# An antibody against ribonuclease VapC

VapC is the RNA-cutting toxin of a family of bacterial toxin–antitoxin systems. The site considered here is mostly helical, with adjoining loops, and mixes greasy side chains with charged and polar ones.

Target sequence: MILADTSIWIDYLAREDHALRTLLQQDKILVHPLLIGELAMGNLRNRANILGFLHELPFAAFVLNAEVLELLETHLLFGRGIGYIDAHLLASVRATAGASLWTRDRRLHDIATELGVAYTG

Starting antibody Fv: VH: QVQLVQSGAEVRKPGASTKVSCKASGYTFTYSSNHWVRQAPGQGLEWMGIIYISSGSTTYAQKLQGRVTMTRDTSTSTVYMELSSLRSEDTAVYYCARVYGYDAYTNEFNEYWGQGTLVTVSS VL: QSVLTQPSSVSGTPGQRVTISCSGSSSNFRDYRVNWYQQLPGTAPKLLIYGNRYRPSGVPDRFSGSKSGTSASLAISGLQSEDEADYYCAATEFFSGVLVFGGGTKLTVL

In silico complex, binder last:
């Protein structure tokens, strides 16, 4: 199962022919509440239907805020140019068996690789 | 506990309107959406439309465009379906259903259905 | 709107595995997510399978869903007499907001 971040979803929503579509067709995509919230901050075309569809996808494991803060400290993720939502996505993917994180952000991808959860496909 | 309680059975004449209510409890109403589905006697399920509760945005079945209106009242956690210009073929049990999805309040992926409302259109 | 085709009836004996098919007529059926519903006489439908293959809480694992090409399938293993019901597939195209039901399948347990 693959959690695609906001950067991947924005690319897909801007065009039809994207690798995310194939993974959606194959039932391989997870979502996250904070990912949905971040997408909802944008000017979405077909807003209600897109947000409705996202809520119907399977979710990555929920991780408490305190657990995300612990991850930041134990793995020294602070000051590396990722956002707090990115840290939540990393934590949730780590807590979801067989899950990986897909991103276009090199800094987030490098951290996901160090944590053993980067999607490389 | 999640419940969807619908208004009672109705008898209407052709050309009239009906408005069915569906009161929700036990989940996060404002961050959800509802289908309306009907079933004529001895027939299959027919989708009527969806309402997204937070925005009030709707999508209706094409064959019902212009006759169906779905609304909500967030202060009473109630969804409404109104069907106008009733015909005998509109005789059916009308169901509301909370669209399947994740609910942070219940921490579950489930879909919930009301008990159904029989609307009979007879002259 | 897409049309979903189901067999009108299927039958099986207790302990056997039965499958119910759901075929789409649309060329973009790959962009559809398929749900399965069970309806006992005189009751509201109950969701058995969502998103092609996932089970909600409380649905036994003897119910399974799959989707391939232009068709989807519900499988019921270890068939029981209480599984005798009407079964509906329903599908939603990505981002459409539109749900389409199949015609329904009556399952008889012999």
């Amino acid at each position: 199962m693959i959690l695609a971040d906001t950067s991947i979803w924005i690319d897909y929503l801007a065009r039809e022919d994207h690798a995310l579509r194939t993974l959606l067709q194959q039932d391989k995509i997870l979502v996250h509440p904070l990912l949905i919230g971040e997408l909802a901050m944008g000017n979405l075309r077909n807003r209600a239907n897109i947000l409705g569809f996202l809520h119907e996808l399977p979710f990555a494991a929920f991780v408490l805020n305190a657990e995300v803060l612990e991850l930041l400290e134990t793995h020294l993720l602070f000051g590396r140019g990722i956002g707090y939502i990115d840290a939540h996505l990393l934590a949730s993917v780590r807590a979801t068996a067989g899950a990986s994180l897909w991103t276009r952000d090199r800094r987030l991808h490098d951290i996901a690789t160090e944590l053993g959860v980067a999607y490389t496909g | 506990q999640v419940q969807l309680v619908q208004s009672g059975a109705e008898v209407r004449k052709p050309g009239a309107s009906t408005k069915v209510s569906c009161k929700a409890s036990g989940y996060t109403f404002t961050y959800s959406s509802n289908h309306w589905v009907r079933q004529a006697p001895g027939q299959g399920l027919e989708w009527m439309g969806i309402i997204y509760i937070s925005s009030g945005s709707t999508t209706y079945a094409q064959k019902l465009q212009g006759r169906v209106t779905m609304t909500r009242d967030t202060s009473t956690s109630t969804v409404y379906m109104e069907l106008s210009s009733l015909r005998s073929e509109d005789t059916a049990v009308y169901y509301c259903a909370r669209v399947y999805g994740y609910d942070a309040y219940t921490n579950e992926f489930n879909e919930y259905w009301g008990q159904g409302t029989l609307v009979t259109v007879s002259s | 709107q897409s049309v979903l085709t189901q067999p009108s009836s299927v039958s099986g004996t207790p302990g056997q595995r039965v499958t119910i098919s759901c075929s789409g007529s649309s060329s973009n059926f790959r962009d559809y997510r398929v749900n399965w519903y069970q309806q006992l006489p005189g009751t509201a439908p109950k969701l058995l399978i969502y998103g092609n293959r996932y089970r909600p809480s409380g649905v036994p694992d003897r119910f399974s869903g799959s989707k391939s090409g232009t068709s989807a399938s519900l499988a019921i293993s270890g068939l029981q007499s209480e599984d005798e019901a009407d079964y509906y597939c329903a599908a939603t195209e990505f981002f459409s907001g539109v749900l389409v039901f199949g015609g329904g399948t009556k399952l008889t347990v012999l």

Each chain is numbered sequentially. Antibody residues are marked heavy or light, and unmarked residues belong to the target. Nothing here was measured: all structures and binding effects are computed predictions.

## The light loops and the first heavy loop

Light Arg33 forms a salt bridge with Asp27 and rests against Phe53 and Leu57. True or false: swapping light arginine 33 to glutamate strengthens binding?

Prediction: false; binding gets much weaker, and no reliable complex emerges. Putting a negative charge beside Asp27 probably turns attraction into repulsion.

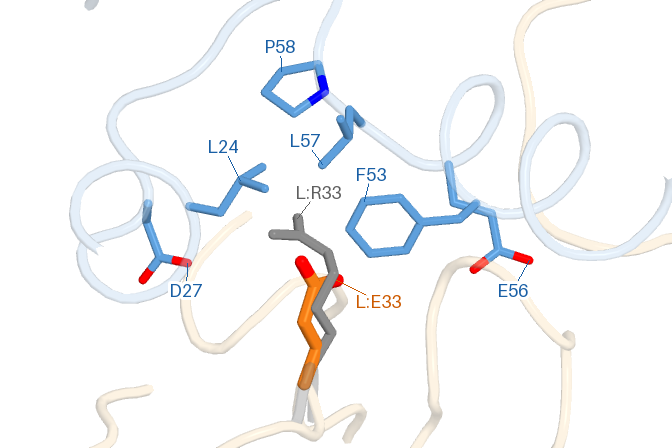
Light arginine 33 to glutamate, overlaid on the earlier pose near Asp27 and Phe53, with the old side chain gray, the new one orange and target residues blue. These views use one predicted model apiece and draw its polar contacts as dashes; the text counts only contacts that most of the models share.

The next candidate pairs light arginine 33 to glutamate with light phenylalanine 95 to proline. That phenylalanine nestles among Tyr12, Leu13, Ile50 and Phe53, its backbone hydrogen-bonding to Asn46. On a budget that covers only improved binders, does this pair qualify?

Prediction: it doesn't; binding drops sharply and the pose is uncertain. Proline lacks both an aromatic ring and a backbone NH, but the glutamate alone already does such damage that proline's share is unknown.

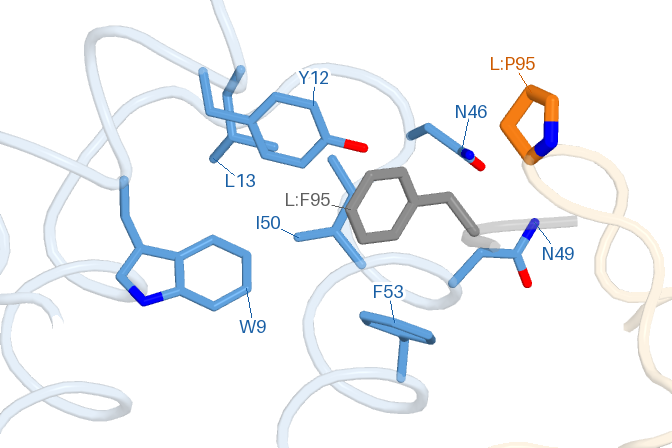
Light phenylalanine 95 to proline, overlaid on the earlier pose among Tyr12, Leu13, Ile50 and Phe53.

Heavy Tyr31 has no consistent contact with the target. Does heavy tyrosine 31 to arginine give a stronger binder than the best design so far, still the starting one?

Prediction: no, far weaker, with no dependable pose. The starting contacts do not explain this.

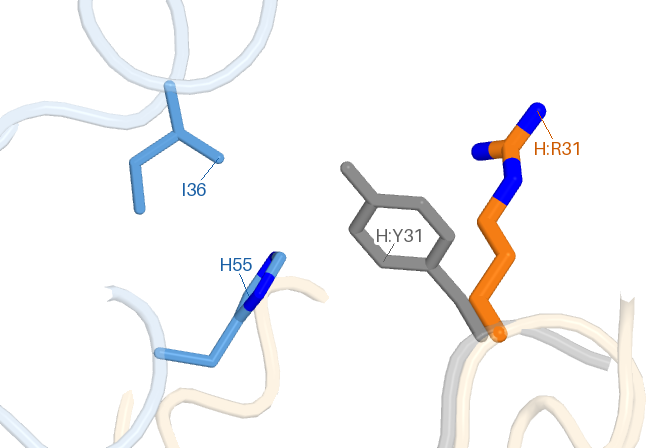
Heavy tyrosine 31 to arginine, overlaid on the earlier pose near Ile36 and His55.

Light Gly97 only grazes Asn49. What does light glycine 97 to histidine do to the bound state?

Prediction: it is strongly destabilised, and its geometry becomes uncertain. The loop may need glycine's flexibility, or lack room for a ring.

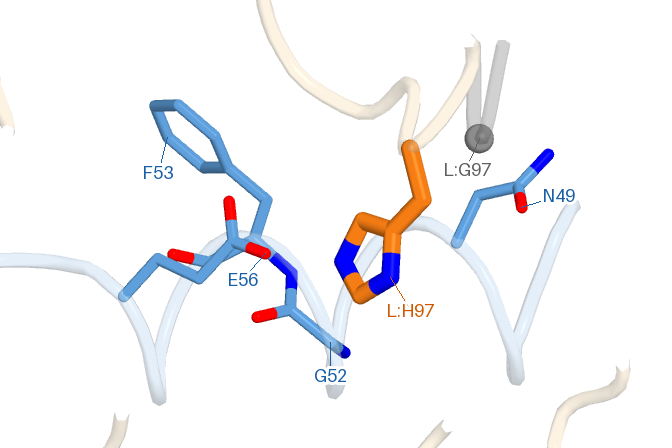
Light glycine 97 to histidine, beside Asn49, Gly52 and Phe53.

## Around Phe59, Asp27 and Gln25

Heavy Phe109 lies against Pro58 and Phe59, and light Arg30 against Gln25. Is heavy phenylalanine 109 to leucine, together with light arginine 30 to glycine, a gain, a loss or neutral?

Prediction: about neutral, so neither swap is kept. The leucine touches only Phe59, and the glycine scarcely reaches Gln25. Light Arg33 lets go of Leu57 and switches its salt bridge from Asp27 to Glu56. The two original side chains seem dispensable, unless the changes offset each other.

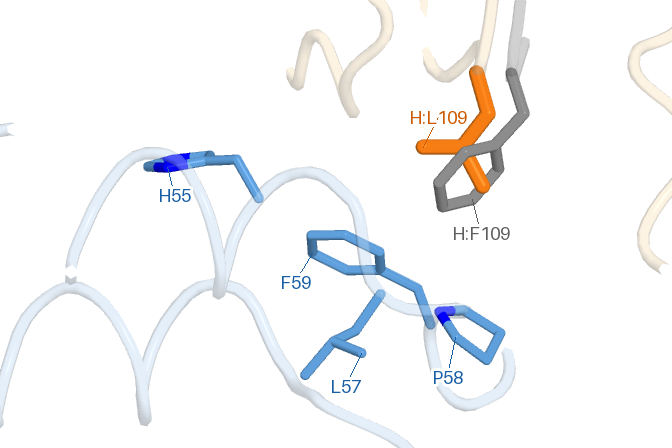
Heavy phenylalanine 109 to leucine, near Pro58 and Phe59.

Light Arg53 hydrogen-bonds to the backbone of Asp27. True or false: light arginine 53 to asparagine tightens binding?

Prediction: false; binding is far weaker, with no trustworthy pose. Asparagine can donate hydrogen bonds, but probably lacks the reach, and brings no positive charge to this acidic spot.

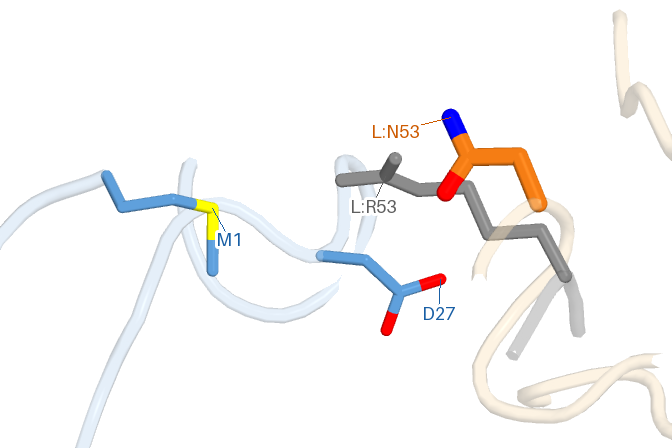
Light arginine 53 to asparagine, near Met1 and Asp27.

Light Phe94 presses against Leu24, Gln25 and Phe53. If only better binders are worth making, does light phenylalanine 94 to threonine qualify?

Prediction: it doesn't; binding falls steeply and the antibody finds no convincing placement. A small, branched side chain probably cannot cover the greasy surface that the ring does.

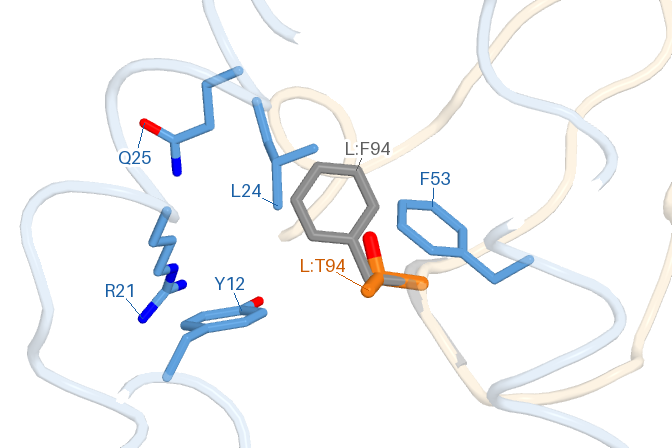
Light phenylalanine 94 to threonine, beside Leu24, Gln25 and Phe53.

Light Asp31 makes a salt bridge with Arg21 and a hydrogen bond to Gln25, two residues of the helix that light Phe94 touches. Does light aspartate 31 to proline, with light phenylalanine 94 to valine, outbind the best design so far?

Prediction: no, it is much weaker, and its pose is unresolved. Proline's side chain can make neither polar bond, and valine, like threonine, is small. Either swap could be responsible.

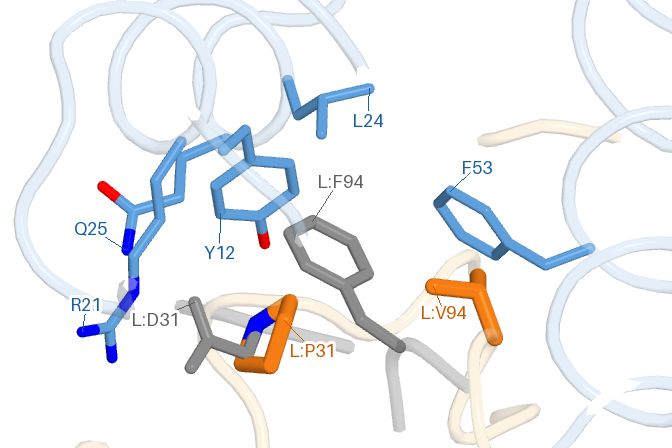
Light aspartate 31 to proline and phenylalanine 94 to valine, overlaid on the earlier pose near Arg21, Gln25 and Phe53.

## Beside Asn49, His55 and Asp27

Heavy Thr59 brushes Asn49, and heavy Gly101 brushes His55. How do heavy threonine 59 to isoleucine and heavy glycine 101 to phenylalanine together affect the bound state?

Prediction: it is greatly destabilised, with no clear arrangement. Added bulk may crowd the interface or distort a loop, though the two effects cannot be separated.

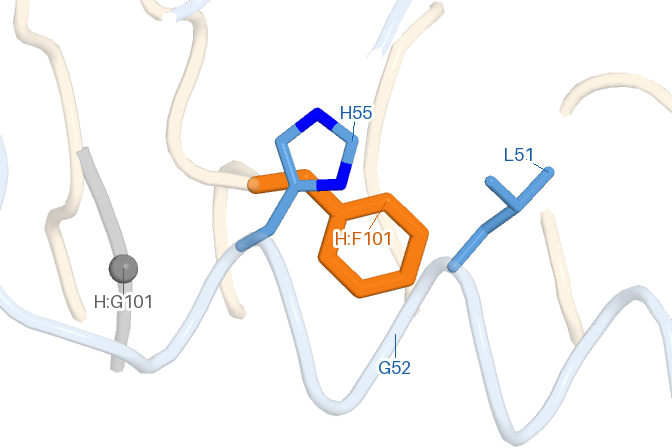
Heavy glycine 101 to phenylalanine, overlaid on the earlier pose near Leu51, Gly52 and His55.

Back to heavy Tyr31, which has no steady partner. Would you label heavy tyrosine 31 to asparagine a gain, a loss or neutral?

Prediction: a large loss, without a reliable pose. Since both a long charged replacement and a short neutral one fare badly, the ring itself may matter, in a way the starting contacts do not reveal.

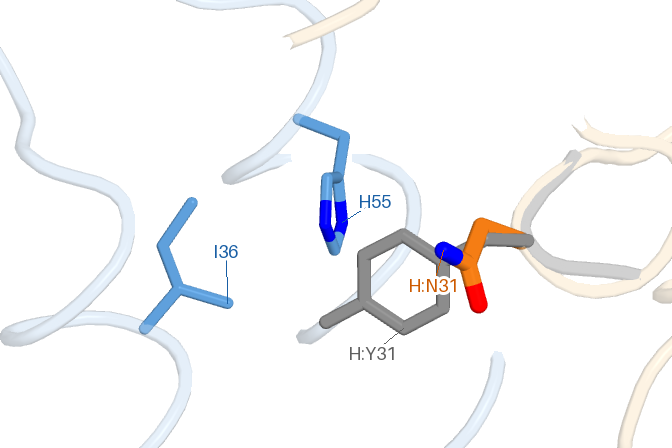
Heavy tyrosine 31 to asparagine, overlaid on the earlier pose near Ile36 and His55.

Light Asn52 sits against Asp27 and hydrogen-bonds to it. True or false: light asparagine 52 to arginine strengthens binding?

Prediction: false; binding weakens greatly and the pose is in doubt. The charge looks suitable, but light Arg33 and light Arg53 already attend Asp27, and another long cation may crowd or repel them.

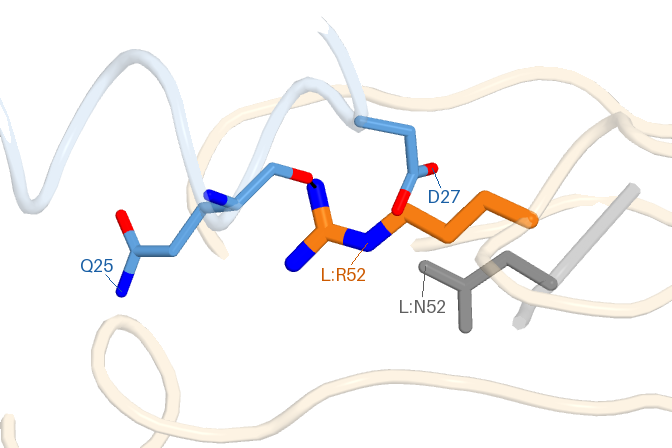
Light asparagine 52 to arginine, beside Gln25 and Asp27.

## The heavy loops along Ala48 to Phe62

Heavy Ala104, in the third heavy loop, makes no lasting contact, while light Arg30 leans on Gln25. With funds for improvements only, does heavy alanine 104 to proline plus light arginine 30 to glycine qualify?

Prediction: it qualifies; binding rises greatly, and this becomes the best design so far. The proline settles against Pro33 and Phe59, while the glycine hardly meets Gln25. Heavy Tyr102 gains contact with Glu56, Leu57 and Pro58, although heavy Phe109 leaves Phe59 and light Arg33 and light Asn52 lose some packing. Proline plausibly stiffens the loop while offering a nonpolar ring, but neither swap is tested alone, so the credit goes to the pair.

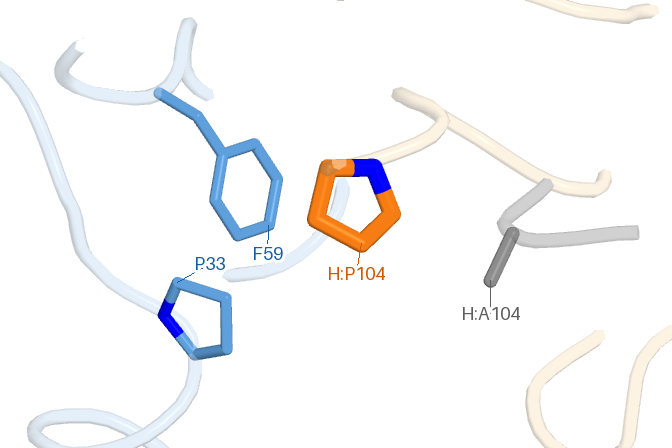
Heavy alanine 104 to proline, beside Pro33 and Phe59, with the old binder overlaid on the new pose.

Heavy Tyr102 now lies along Glu56 to Phe59 and shares a backbone-to-backbone hydrogen bond with His55. Does heavy tyrosine 102 to arginine bind more strongly than the best design so far?

Prediction: yes, plainly stronger, and the swap is carried forward. Arginine keeps those contacts and adds a hydrogen bond to the backbone of Glu56, while heavy Tyr31 gains contact with Gly52. Its long stem probably replaces the ring's packing, while its positive tip suits the carbonyls at the helix end.

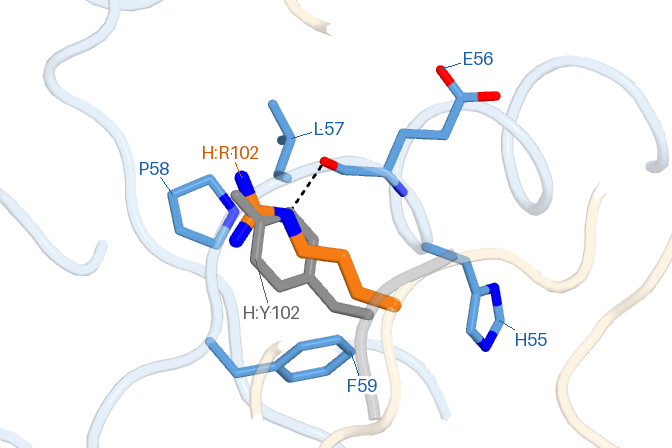
Heavy tyrosine 102 to arginine, alongside His55 to Phe59.

Heavy Tyr52 covers Ala48, Asn49 and Gly52, hydrogen-bonding to Asn49. How does heavy tyrosine 52 to arginine change the bound state?

Prediction: it is essentially unaltered, and tyrosine stays. Arginine retains the hydrogen bond but packs only against Ala48. Heavy Phe29 picks up His55 as heavy Tyr31 loses Gly52. The preserved bond may matter more than the ring.

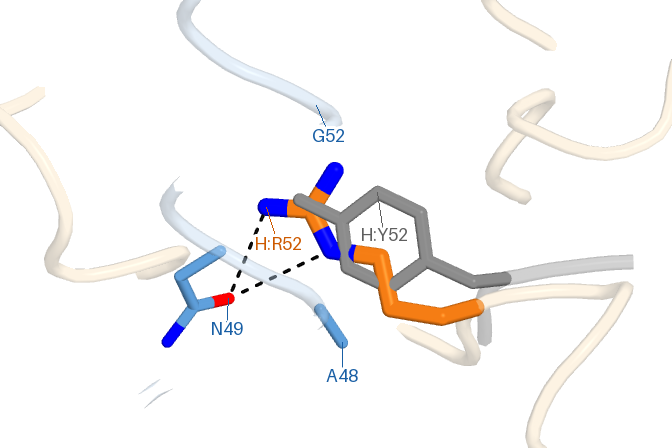
Heavy tyrosine 52 to arginine, beside Ala48, Asn49 and Gly52.

Heavy Arg102 bonds to the backbones of His55 and Glu56, and heavy Tyr105 rests on Phe62. Is heavy arginine 102 to tyrosine, with heavy tyrosine 105 to glutamate, a gain, a loss or neutral?

Prediction: a clear loss, so both swaps are dropped. The bond to Glu56 and heavy Tyr31's contact with Gly52 disappear, despite new packing by heavy Phe29 and heavy Val99. The glutamate still touches Phe62. Undoing the arginine could explain the loss, leaving glutamate's effect unsettled.

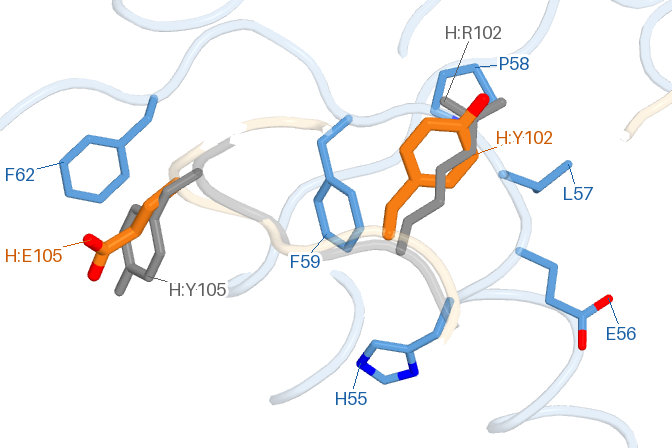
Heavy arginine 102 to tyrosine and tyrosine 105 to glutamate, near His55 to Phe59 and Phe62.

## What VapC wants from a binder

The best design overall carries heavy alanine 104 to proline, heavy tyrosine 102 to arginine and light arginine 30 to glycine. It is predicted to bind far better than the start, with a confidently modelled interface.

Final sequence: VH: QVQLVQSGAEVRKPGASTKVSCKASGYTFTYSSNHWVRQAPGQGLEWMGIIYISSGSTTYAQKLQGRVTMTRDTSTSTVYMELSSLRSEDTAVYYCARVYGRDPYTNEFNEYWGQGTLVTVSS VL: QSVLTQPSSVSGTPGQRVTISCSGSSSNFGDYRVNWYQQLPGTAPKLLIYGNRYRPSGVPDRFSGSKSGTSASLAISGLQSEDEADYYCAATEFFSGVLVFGGGTKLTVL

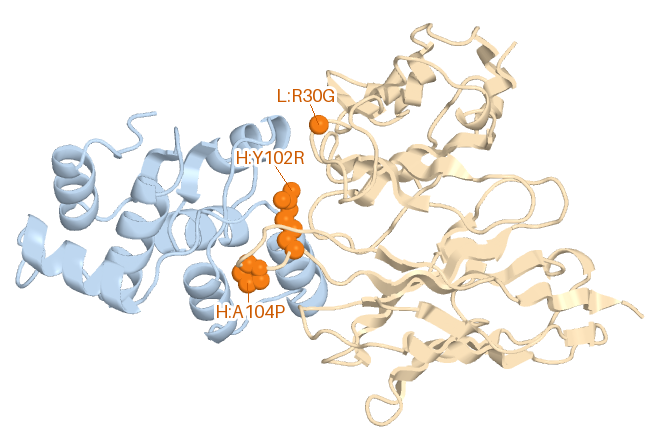
The whole final complex, with the target pale blue, the antibody pale orange and side chains that differ from the start as orange spheres.

On the light chain, the predictions favor Arg33, Arg53 and a compact Asn52 around Asp27, and an aromatic ring at light 94 against Leu24 and Phe53. Light Phe95 fills the neighbouring greasy patch and light Asp31 pairs with Arg21, though neither is tested alone.

On the heavy chain, they favor Arg102 at the end of the helix, Pro104 against Pro33 and Phe59 (in company with light Gly30), and Tyr31, which ends up against Leu51, Gly52 and His55. Heavy 52 accepts tyrosine or arginine, both bonding to Asn49.

The predictions argue against negative charge or an extra arginine beside Asp27, shrinking light 53 or 94, and enlarging light Gly97. They also counsel against treating a residue with few visible contacts as free to change.